# Side-chain swaps in a minibinder against 4-diphosphocytidyl-2-C-methyl-D-erythritol kinase

The target was 4-diphosphocytidyl-2-C-methyl-D-erythritol kinase from Porphyromonas.

Target sequence: MILHPHAKINLGLRILRRRPDGYHDIESCMLPIGWADQLTVEIAAEATKESYDSYEIAGLAGELPIERNLIYKAVQLLRAQHPEIPPLQLKLEKQIPTEAGLGGGSADAAYTLLAINDLCRLGLSTAELETLAGELGSDCPFFIQSRSVLVTGRGEVLTPLTMPSALLGKWLLVVKPSIGMSTAEAYRQVTRHPEAEGKLAALLEQPIAQWRELIINDFESVVFAHYPELAALRDTLYHHGALYAAMSGSGTALYGIFADNPLSSVSSSPLATHLADLPVWLERLS

Starting binder: MTEEEKAYQAYLNLLKKFAEQSPSQPDEVKQLGRDSIEYIEKNDPPAEEIAKYLEEFLDKANS

Co-folded model of the target and the binder:
Amino acid sequence: MILHPHAKINLGLRILRRRPDGYHDIESCMLPIGWADQLTVEIAAEATKESYDSYEIAGLAGELPIERNLIYKAVQLLRAQHPEIPPLQLKLEKQIPTEAGLGGGSADAAYTLLAINDLCRLGLSTAELETLAGELGSDCPFFIQSRSVLVTGRGEVLTPLTMPSALLGKWLLVVKPSIGMSTAEAYRQVTRHPEAEGKLAALLEQPIAQWRELIINDFESVVFAHYPELAALRDTLYHHGALYAAMSGSGTALYGIFADNPLSSVSSSPLATHLADLPVWLERLS
Amino acid sequence: MTEEEKAYQAYLNLLKKFAEQSPSQPDEVKQLGRDSIEYIEKNDPPAEEIAKYLEEFLDKANS
């Protein structure tokens, strides 16, 4: 079985308050995008000596022990409830940049749940899968259905949201700068904006020309203070005609939304030169 | 490197990158990517011409 765990971007991300349990209440619009990993899950003939399942991780550098990968945790979570699951072979080919605010690891975990549920005929409902995904990470439930949503709570409360009409037919450029910042570090320093609660969906209905002043990712101020070159990269996207540009999640991936293909031959040479050595993704939103 | 040489390498690198990222694309779009790269590497055209191949590929891949 072959699946394509895809990334997401955040259209706005407001940090509303710090909870008593140490997590934060947030409000964000999550939009699925076409940048994807490849996950292969098969039933193995026999278990391995080191683990019951076999894992092959390929693609981007900087591998951690498999026990820290959320796909491993997803398999263990299902086995705890479903001991009938046979030995499995998992291959993961990473294309989505890690530690980028694009949700690649969370997508991989959610798609592992989906793959095993189907392959092993576990009969879990969407709601049951979202609950299990929530145990793996607060961002993971989004990837069970992968629809544009308003996200609230800690990231696990999903309300369907139609993609803003201003995005239809627009071009999305995503770029991962070489600099990284941990999600935990960003959360420790972020300013909270409880007054923003309940406003994002209506703000996304405004003309996209107003989004630069209205659609705010609260992590930008923290991350750009540490890495001013990221603010400069966002300004570069605007200089090259972005209608809106922002950081996704806690970063450090940036995206720009353009009326036309931003890599057209007419004016794209300086942008192309800037992006040539970075991970980039381009798609037309439909 | 000159500005022309930088542009040449940037457009060629981007074309290769986007062509490799599209495993779910129709075969004709994938073939367009391969044919464009082969032509460029064989004929060494001006950077402006490579930018047009990149634009054409991206427009077809997203049509």
């Amino acid at each position: 079985m072959i699946l394509h765990p895809h990334a997401k971007i955040n259209l706005g991300l407001r940090i509303l308050r710090r909870r008593p349990d140490g997590y934060h209440d947030i409000e964000s619009c999550m939009l699925p995008i076409g940048w994807a990993d490849q996950l292969t899950v098969e039933i193995a003939a026999e278990a391995t000596k080191e683990s019951y399942d076999s894992y092959e991780i390929a693609g981007l550098a900087g591998e951690l022990p498999i026990e820290r990968n959320l796909i491993y945790k997803a398999v263990q979570l299902l086995r705890a409830q479903h001991p009938e699951i046979p030995p499995l072979q998992l291959k993961l080919e990473k294309q989505i940049p890690t530690e980028a605010g694009l949700g690649g690891g969370s997508a991989d975990a959610a798609y592992t749940l989906l793959a095993i549920n189907d392959l092993c005929r576990l009969g879990l409902s969407t709601a049951e899968l979202e609950t299990l995904a929530g145990e793996l990470g607060s961002d993971c439930p989004f990837f069970i259905q992968s629809r544009s949503v308003l996200v609230t709570g800690r990231g696990e409360v999903l309300t369907p949201l139609t993609m803003p009409s201003a995005l239809l037919g627009k071009w999305l450029l995503v770029v991962k700068p070489s600099i990284g910042m941990s999600t935990a570090e960003a959360y420790r320093q972020v300013t909270r904006h409880p007054e923003a609660e309940g406003k994002l969906a209506a703000l996304l209905e405004q003309p996209i020309a107003q989004w630069r002043e209205l659609i705010i990712n609260d992590f930008e101020s923290v991350v750009f203070a540490h890495y001013p070159e990221l603010a400069a990269l966002r300004d570069t996207l605007y200089h090259h005609g972005a209608l809106y540009a922002a950081m996704s999640g806690s970063g450090t991936a940036l995206y720009g939304i353009f009326a036309d293909n931003p890599l057209s031959s007419v004016s794209s040479s300086p942008l192309a030169t800037h992006l040539a050595d970075l991970p980039v993704w381009l798609e037309r939103l439909s | 490197m000159t500005e022309e040489e930088k542009a040449y390498q940037a457009y060629l690198n981007l074309l290769k990158k986007f062509a490799e990222q599209s495993p779910s694309q129709p075969d004709e779009v994938k073939q367009l990517g391969r044919d464009s790269i082969e032509y460029i590497e064989k004929n060494d055209p001006p950077a402006e011409e490579i930018a047009k191949y990149l634009e054409e590929f991206l427009d077809k891949a997203n049509s």

All structures and outcomes here were computed rather than measured, and remain unverified predictions.

## Tyr11Gln/Lys52Ile/Glu55Ala

This variant replaced Tyr11 in the binder's first helix and Lys52 and Glu55 in its third. Tyr11 hydrogen-bonded to target Ser268 and the Ser269 backbone and lay against Ala272; Glu55 touched target Ser264, while Lys52 had no lasting partner. Predicted binding was reduced. Gln11 kept only a hydrogen bond to target Ser269 and Ala55 still met Ser264, suggesting that the ring's packing was missed.

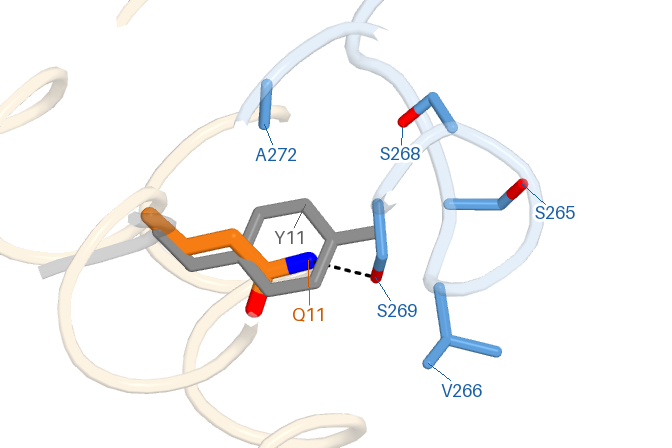
Tyr11Gln, with the old side chain gray, the new one orange, and target Ser268, Ser269 and Ala272 blue. Throughout, dashed lines are the polar contacts of just the one model drawn; a bond that most other predictions lack is treated as absent in the text.

## Ala7Ser/Gln21Val

Both swaps fell in the first helix, where Ala7 grazed target Ser269 and Gln21 hydrogen-bonded to the target's Val280 backbone beside Trp281. The variant scored far below the parent. Ser7 bonded to target Ser269, while Val21 touched target Gln95 and Trp281 but lost the backbone bond, a plausible part of the cost.

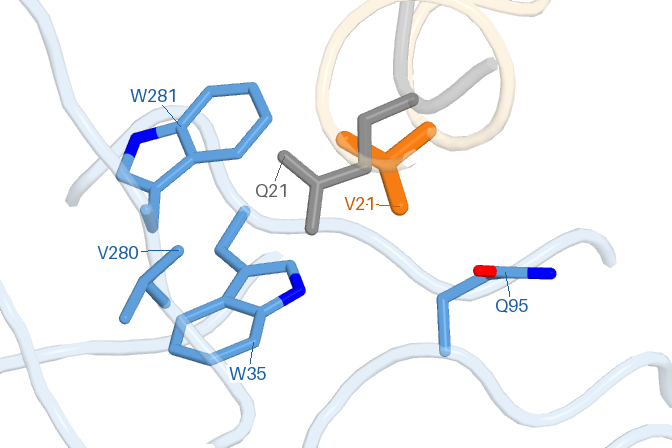
Gln21Val beside target Gln95, Val280 and Trp281.

## Lys52Met

Binder Lys52, which had no persistent contact with the target, became methionine. Predicted binding was essentially unchanged. Met52 found no partner either, which probably made the charge dispensable. The parent was retained.

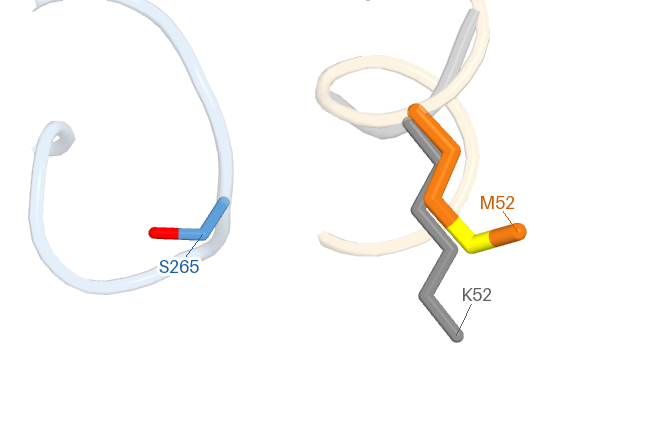
Lys52Met with target Ser265.

## Ala10Trp/Lys17Phe

Aromatic rings replaced first-helix Ala10, which rested on target Ala272, and Lys17, which hydrogen-bonded to the target backbone at Ala276 and Leu278. The pair was predicted to be severely damaging, and the binder could not be placed reliably. Crowding at position 10 or loss of lysine's hydrogen bonds could have been responsible.

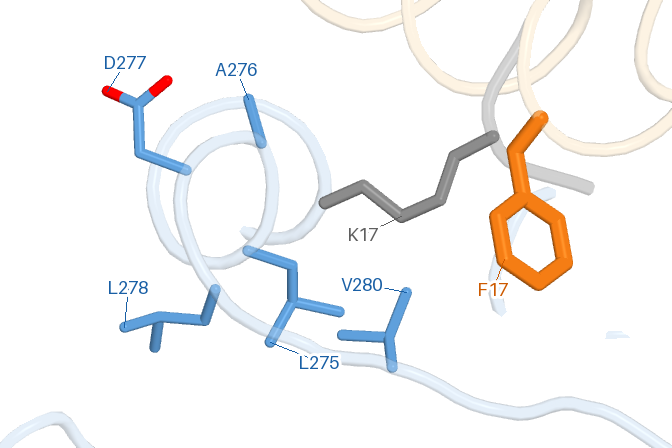
Lys17Phe, laid onto the parent's pose, near target Ala276, Asp277 and Leu278.

## Gln21Ile

Here the only swap was at binder Gln21, the partner of target Val280 and Trp281. The variant came out behind in the prediction. Like valine, isoleucine lay against target Gln95 and Trp281 without bonding to the Val280 backbone. Nonpolar contact apparently could not replace the amide's hydrogen bond.

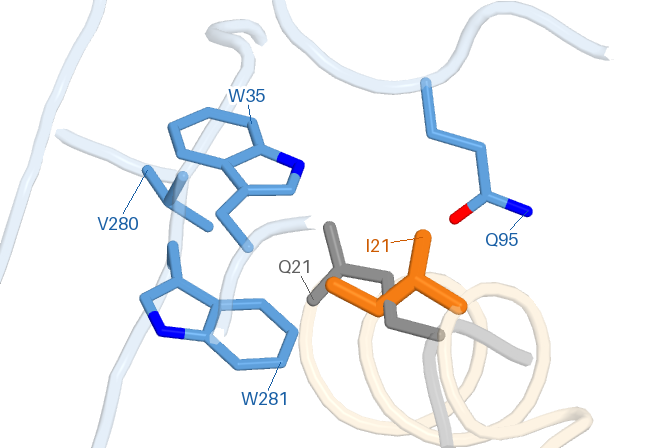
Gln21Ile among target Trp35, Gln95, Val280 and Trp281.

## Leu14Tyr/Lys17His/Gln21Ile

First-helix Leu14, nestled among target Leu263, Ala272, Leu275 and Ala276, was swapped along with the backbone-binding Lys17 and Gln21. The combination was expected to hurt greatly, and no dependable binding arrangement emerged. Beyond the cost of Gln21Ile, tyrosine may have been too large for the nonpolar patch and histidine too short to reach the backbone.

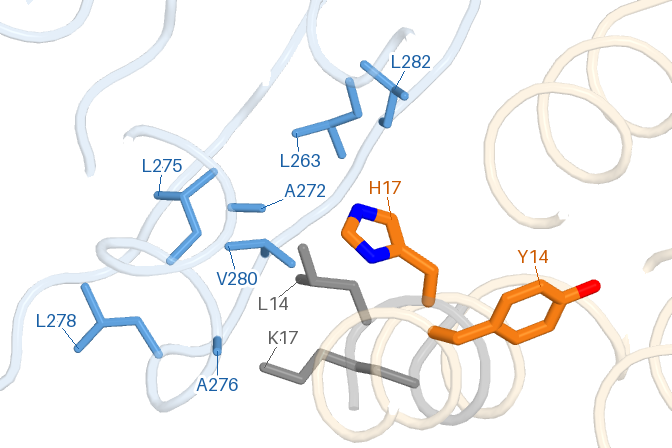
Leu14Tyr and Lys17His, superimposed on the parent's pose, with target Leu263, Leu275 and Ala276.

## Pro23Ile

Isoleucine replaced Pro23, a residue in the loop after the binder's first helix that had no stable target contact. Predicted binding was improved, and this variant became the parent. Ile23 settled against target His4, Asp37, Gln38 and Gln95, and binder Ser24 now reached His4 too. The branched side chain probably extended the interface, although removing proline may also have let the loop adjust.

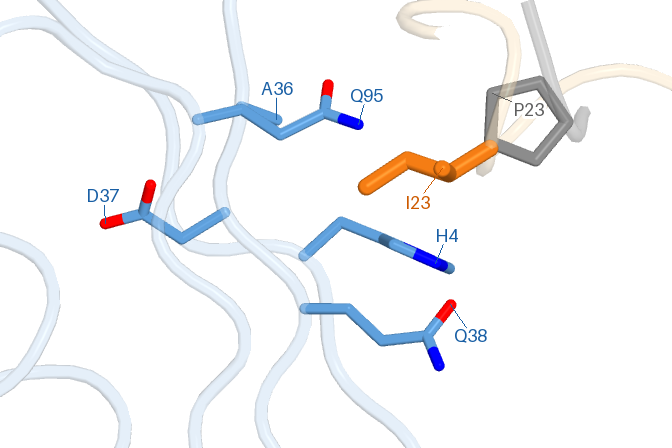
Pro23Ile with target His4, Asp37, Gln38 and Gln95.

## Tyr11Thr/Ala51Gln/Leu54Phe

These swaps replaced Tyr11, which engaged target Ser268, Ser269 and Ala272, and third-helix Ala51 and Leu54, which respectively touched target Ser265 and brushed Leu263. The variant came out far behind in the prediction. Gln51 bonded to the backbone of target Leu263 and Phe54 leaned on that residue, but binder Leu14 lost touch with it and Thr11 disengaged. The losses along the first helix seemingly outweighed the new contacts.

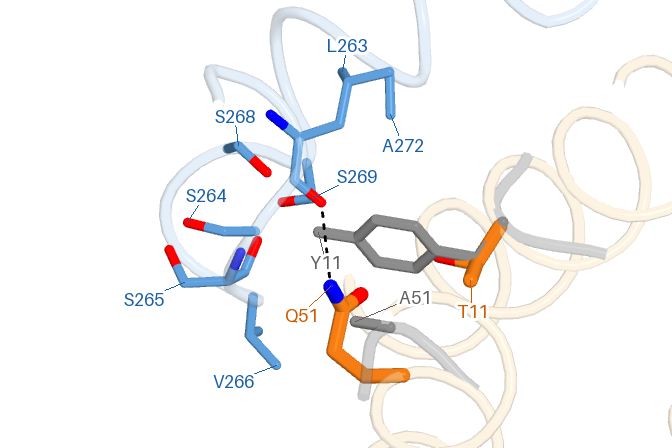
Ala51Gln and Tyr11Thr near target Leu263, Ser265 and Ser269.

## Tyr11Phe/Glu55Asn

Binder Tyr11, hydrogen-bonded to target Ser268 and Ser269, became phenylalanine, and Glu55, lying against target Ser264, became asparagine. The pair was predicted to be advantageous and was carried forward. Phe11 covered target Val266, Ser268, Ser269 and Ala272 without hydrogen bonds, while Asn55 added a bond to target Asn261. The ring thus appeared to matter more than its hydroxyl, though neither swap could be credited alone.

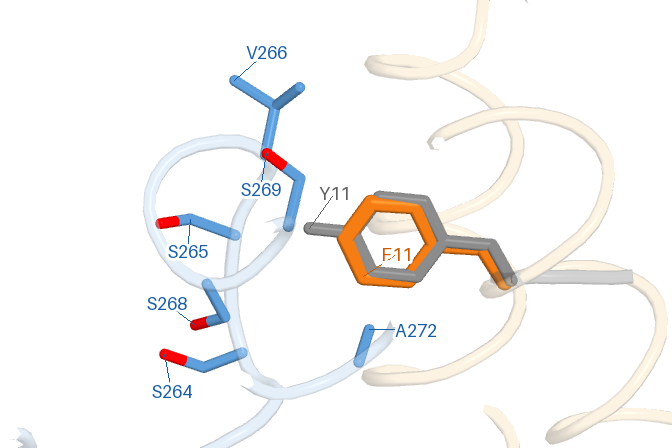
Tyr11Phe against target Val266, Ser268, Ser269 and Ala272.

## Phe11Lys/Leu58Tyr

Lysine replaced Phe11, which lay over target Val266 and the adjoining helix, and tyrosine replaced third-helix Leu58, which met target Trp171 and Leu282. Predicted binding was sharply reduced. Tyr58 kept those partners, but Lys11 only bonded to the target's Ser265 backbone, and binder Leu14, Ile23 and Asn55 all lost contacts. Trading a ring for a flexible, charged chain may have unsettled the wider interface.

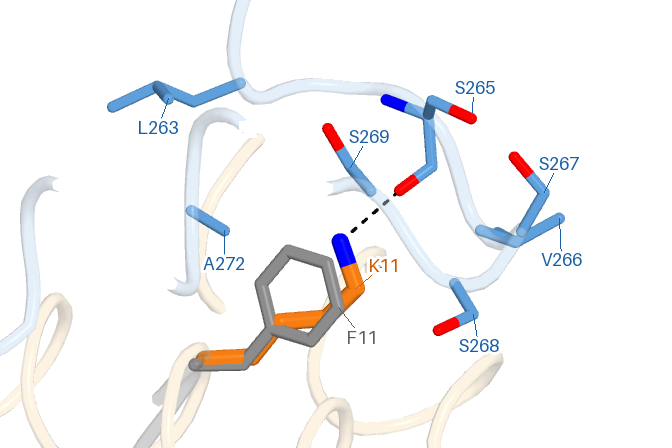
Phe11Lys beside target Ser265, Val266, Ser269 and Ala272.

## Leu14Lys/Glu20Lys

Lysines replaced Leu14, on the target's nonpolar patch around Leu263 and Leu275, and first-helix Glu20, whose backbone bonded to target Gln95. This variant scored far below the parent, and its placement on the target was uncertain. Burying a charge at position 14 was a likely cause, though it was not tested separately.

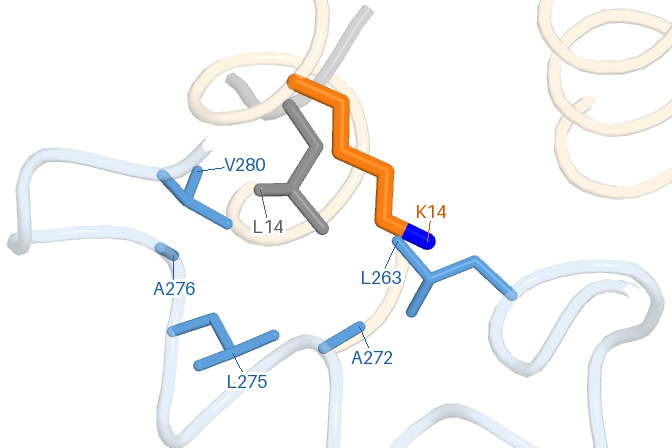
Leu14Lys, overlaid on the parent's pose, among target Leu263, Ala272, Leu275 and Ala276.

## Lys6His/Phe11Ser/Ile23Val

Before these swaps, first-helix Lys6 grazed target Thr273, Phe11 covered the target surface around Ser269, and Ile23 met target His4, Gln38 and Gln95. Together the changes were expected to hurt badly. Val23 preserved the loop's partners and added a backbone bond to target His4, but His6 made no lasting contact and Ser11 only skimmed target Val266. Binder Ala10 also lost its packing. Despite some new contacts elsewhere, removing the ring again seemed costly.

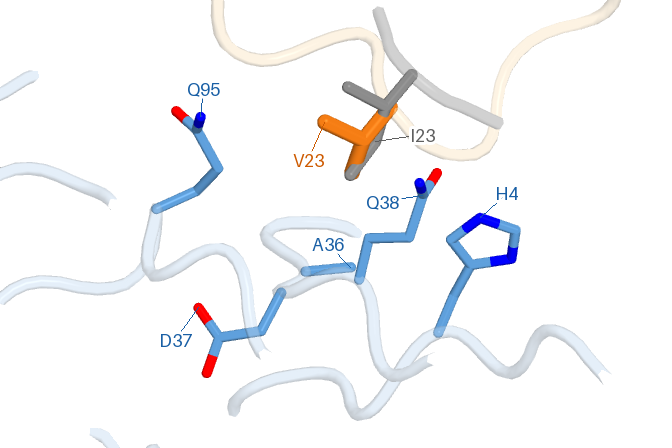
Ile23Val with target His4, Gln38 and Gln95.

## Ile23Gln/Ser24His/Ala47Val

This variant altered loop residues Ile23 and Ser24, both touching target His4, and third-helix Ala47, which scarcely reached target Val266. The swaps were predicted to be tolerated, with no clear gain, and were not kept. Gln23 disengaged and His24 only brushed target His4, while Val47 pressed against target Val266. That contact may have offset the loop's losses, or the loop's packing may have mattered less than the absence of proline.

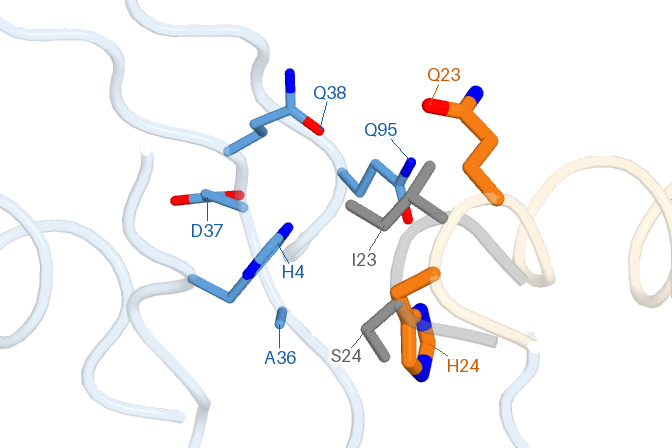
Ile23Gln and Ser24His near target His4, Gln38 and Gln95.

## Phe11Trp/Asn55Glu

Binder Phe11, seated on target Val266, Ser268, Ser269 and Ala272, became tryptophan, and Asn55, bonded to target Asn261, reverted to glutamate. The variant scored about level with the parent, which stayed in place. Trp11 additionally reached target Leu263 and Ser265 and bonded to Ser269, whereas Glu55 lost the Asn261 bond. A larger ring evidently fitted, and the two effects may have cancelled.

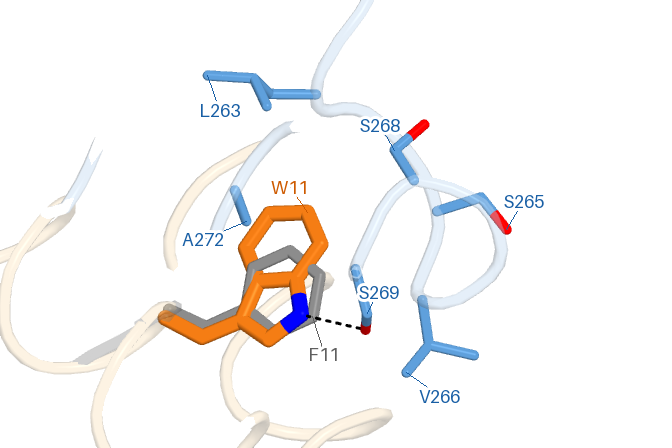
Phe11Trp with target Leu263, Ser265, Val266 and Ser269.

## Asn13Lys/Ile50Val/Ala51Leu

The residues swapped were first-helix Asn13, which lightly touched target Ala276 and Asp277, and third-helix Ile50 and Ala51; of the latter pair only Ala51 met the target, at Ser265 and Val266. The variant came out ahead in the prediction and became the parent. Lys13 lay on target Ala276 and formed a salt bridge with Asp277, Leu51 kept alanine's partners, and Val50 stayed out of contact. Binder Asn55 gained bonds to the target backbone at Leu263 and Ser264, while Phe11 lost target Val266 and Ser268. Charge pairing and a slightly reseated third helix may both have contributed.

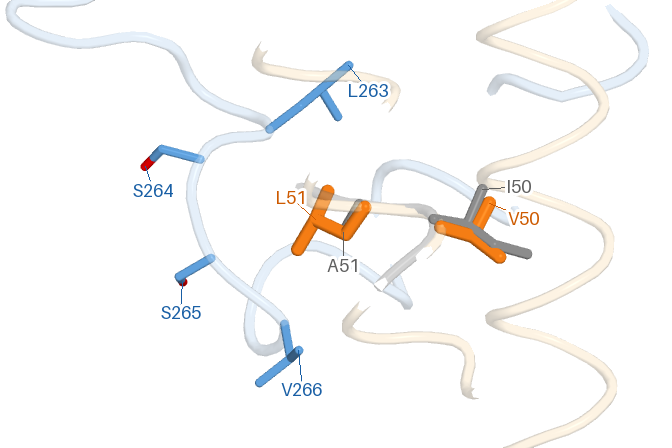
Ala51Leu and Ile50Val near target Leu263, Ser264, Ser265 and Val266.

## What the target wants from a binder

The best design combined Tyr11Phe/Asn13Lys/Pro23Ile/Ile50Val/Ala51Leu/Glu55Asn and scored far above the start in the prediction.

Final binder: MTEEEKAYQAFLKLLKKFAEQSISQPDEVKQLGRDSIEYIEKNDPPAEEVLKYLNEFLDKANS

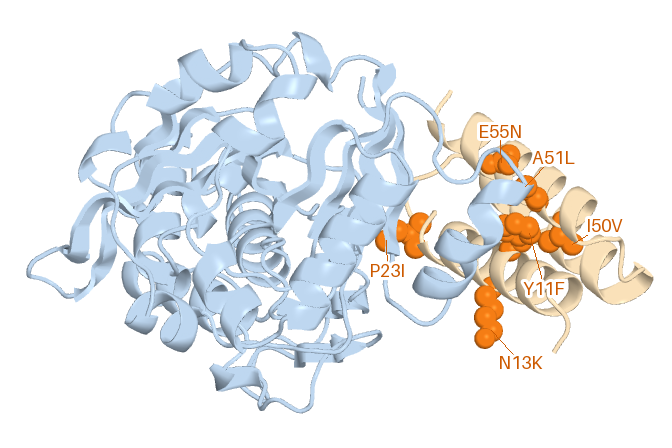
The final complex, with the target pale blue, the binder pale orange and side chains that differ from the start as orange spheres.

The predictions favored a nonpolar core on the binder's first helix: an aromatic ring at 11 over target Ser269 and Ala272, leucine at 14 by target Leu263 and Leu275, and the unvaried Phe18 on target Val280, Trp281 and Leu282. Around it, they favored hydrogen-bond donors facing the target backbone, as in Lys17, Gln21 and Asn55, and a positive charge at 13 opposite target Asp277. Isoleucine was preferred to proline at 23, and binder Leu51, Leu58 and Asn62 rounded out the modelled interface.

The predictions disfavored branched nonpolar residues at 21. They also went against variants with a nonaromatic residue at 11, lysine or tyrosine at 14, or rings at 10 and 17, although those swaps were only ever seen in combination with others.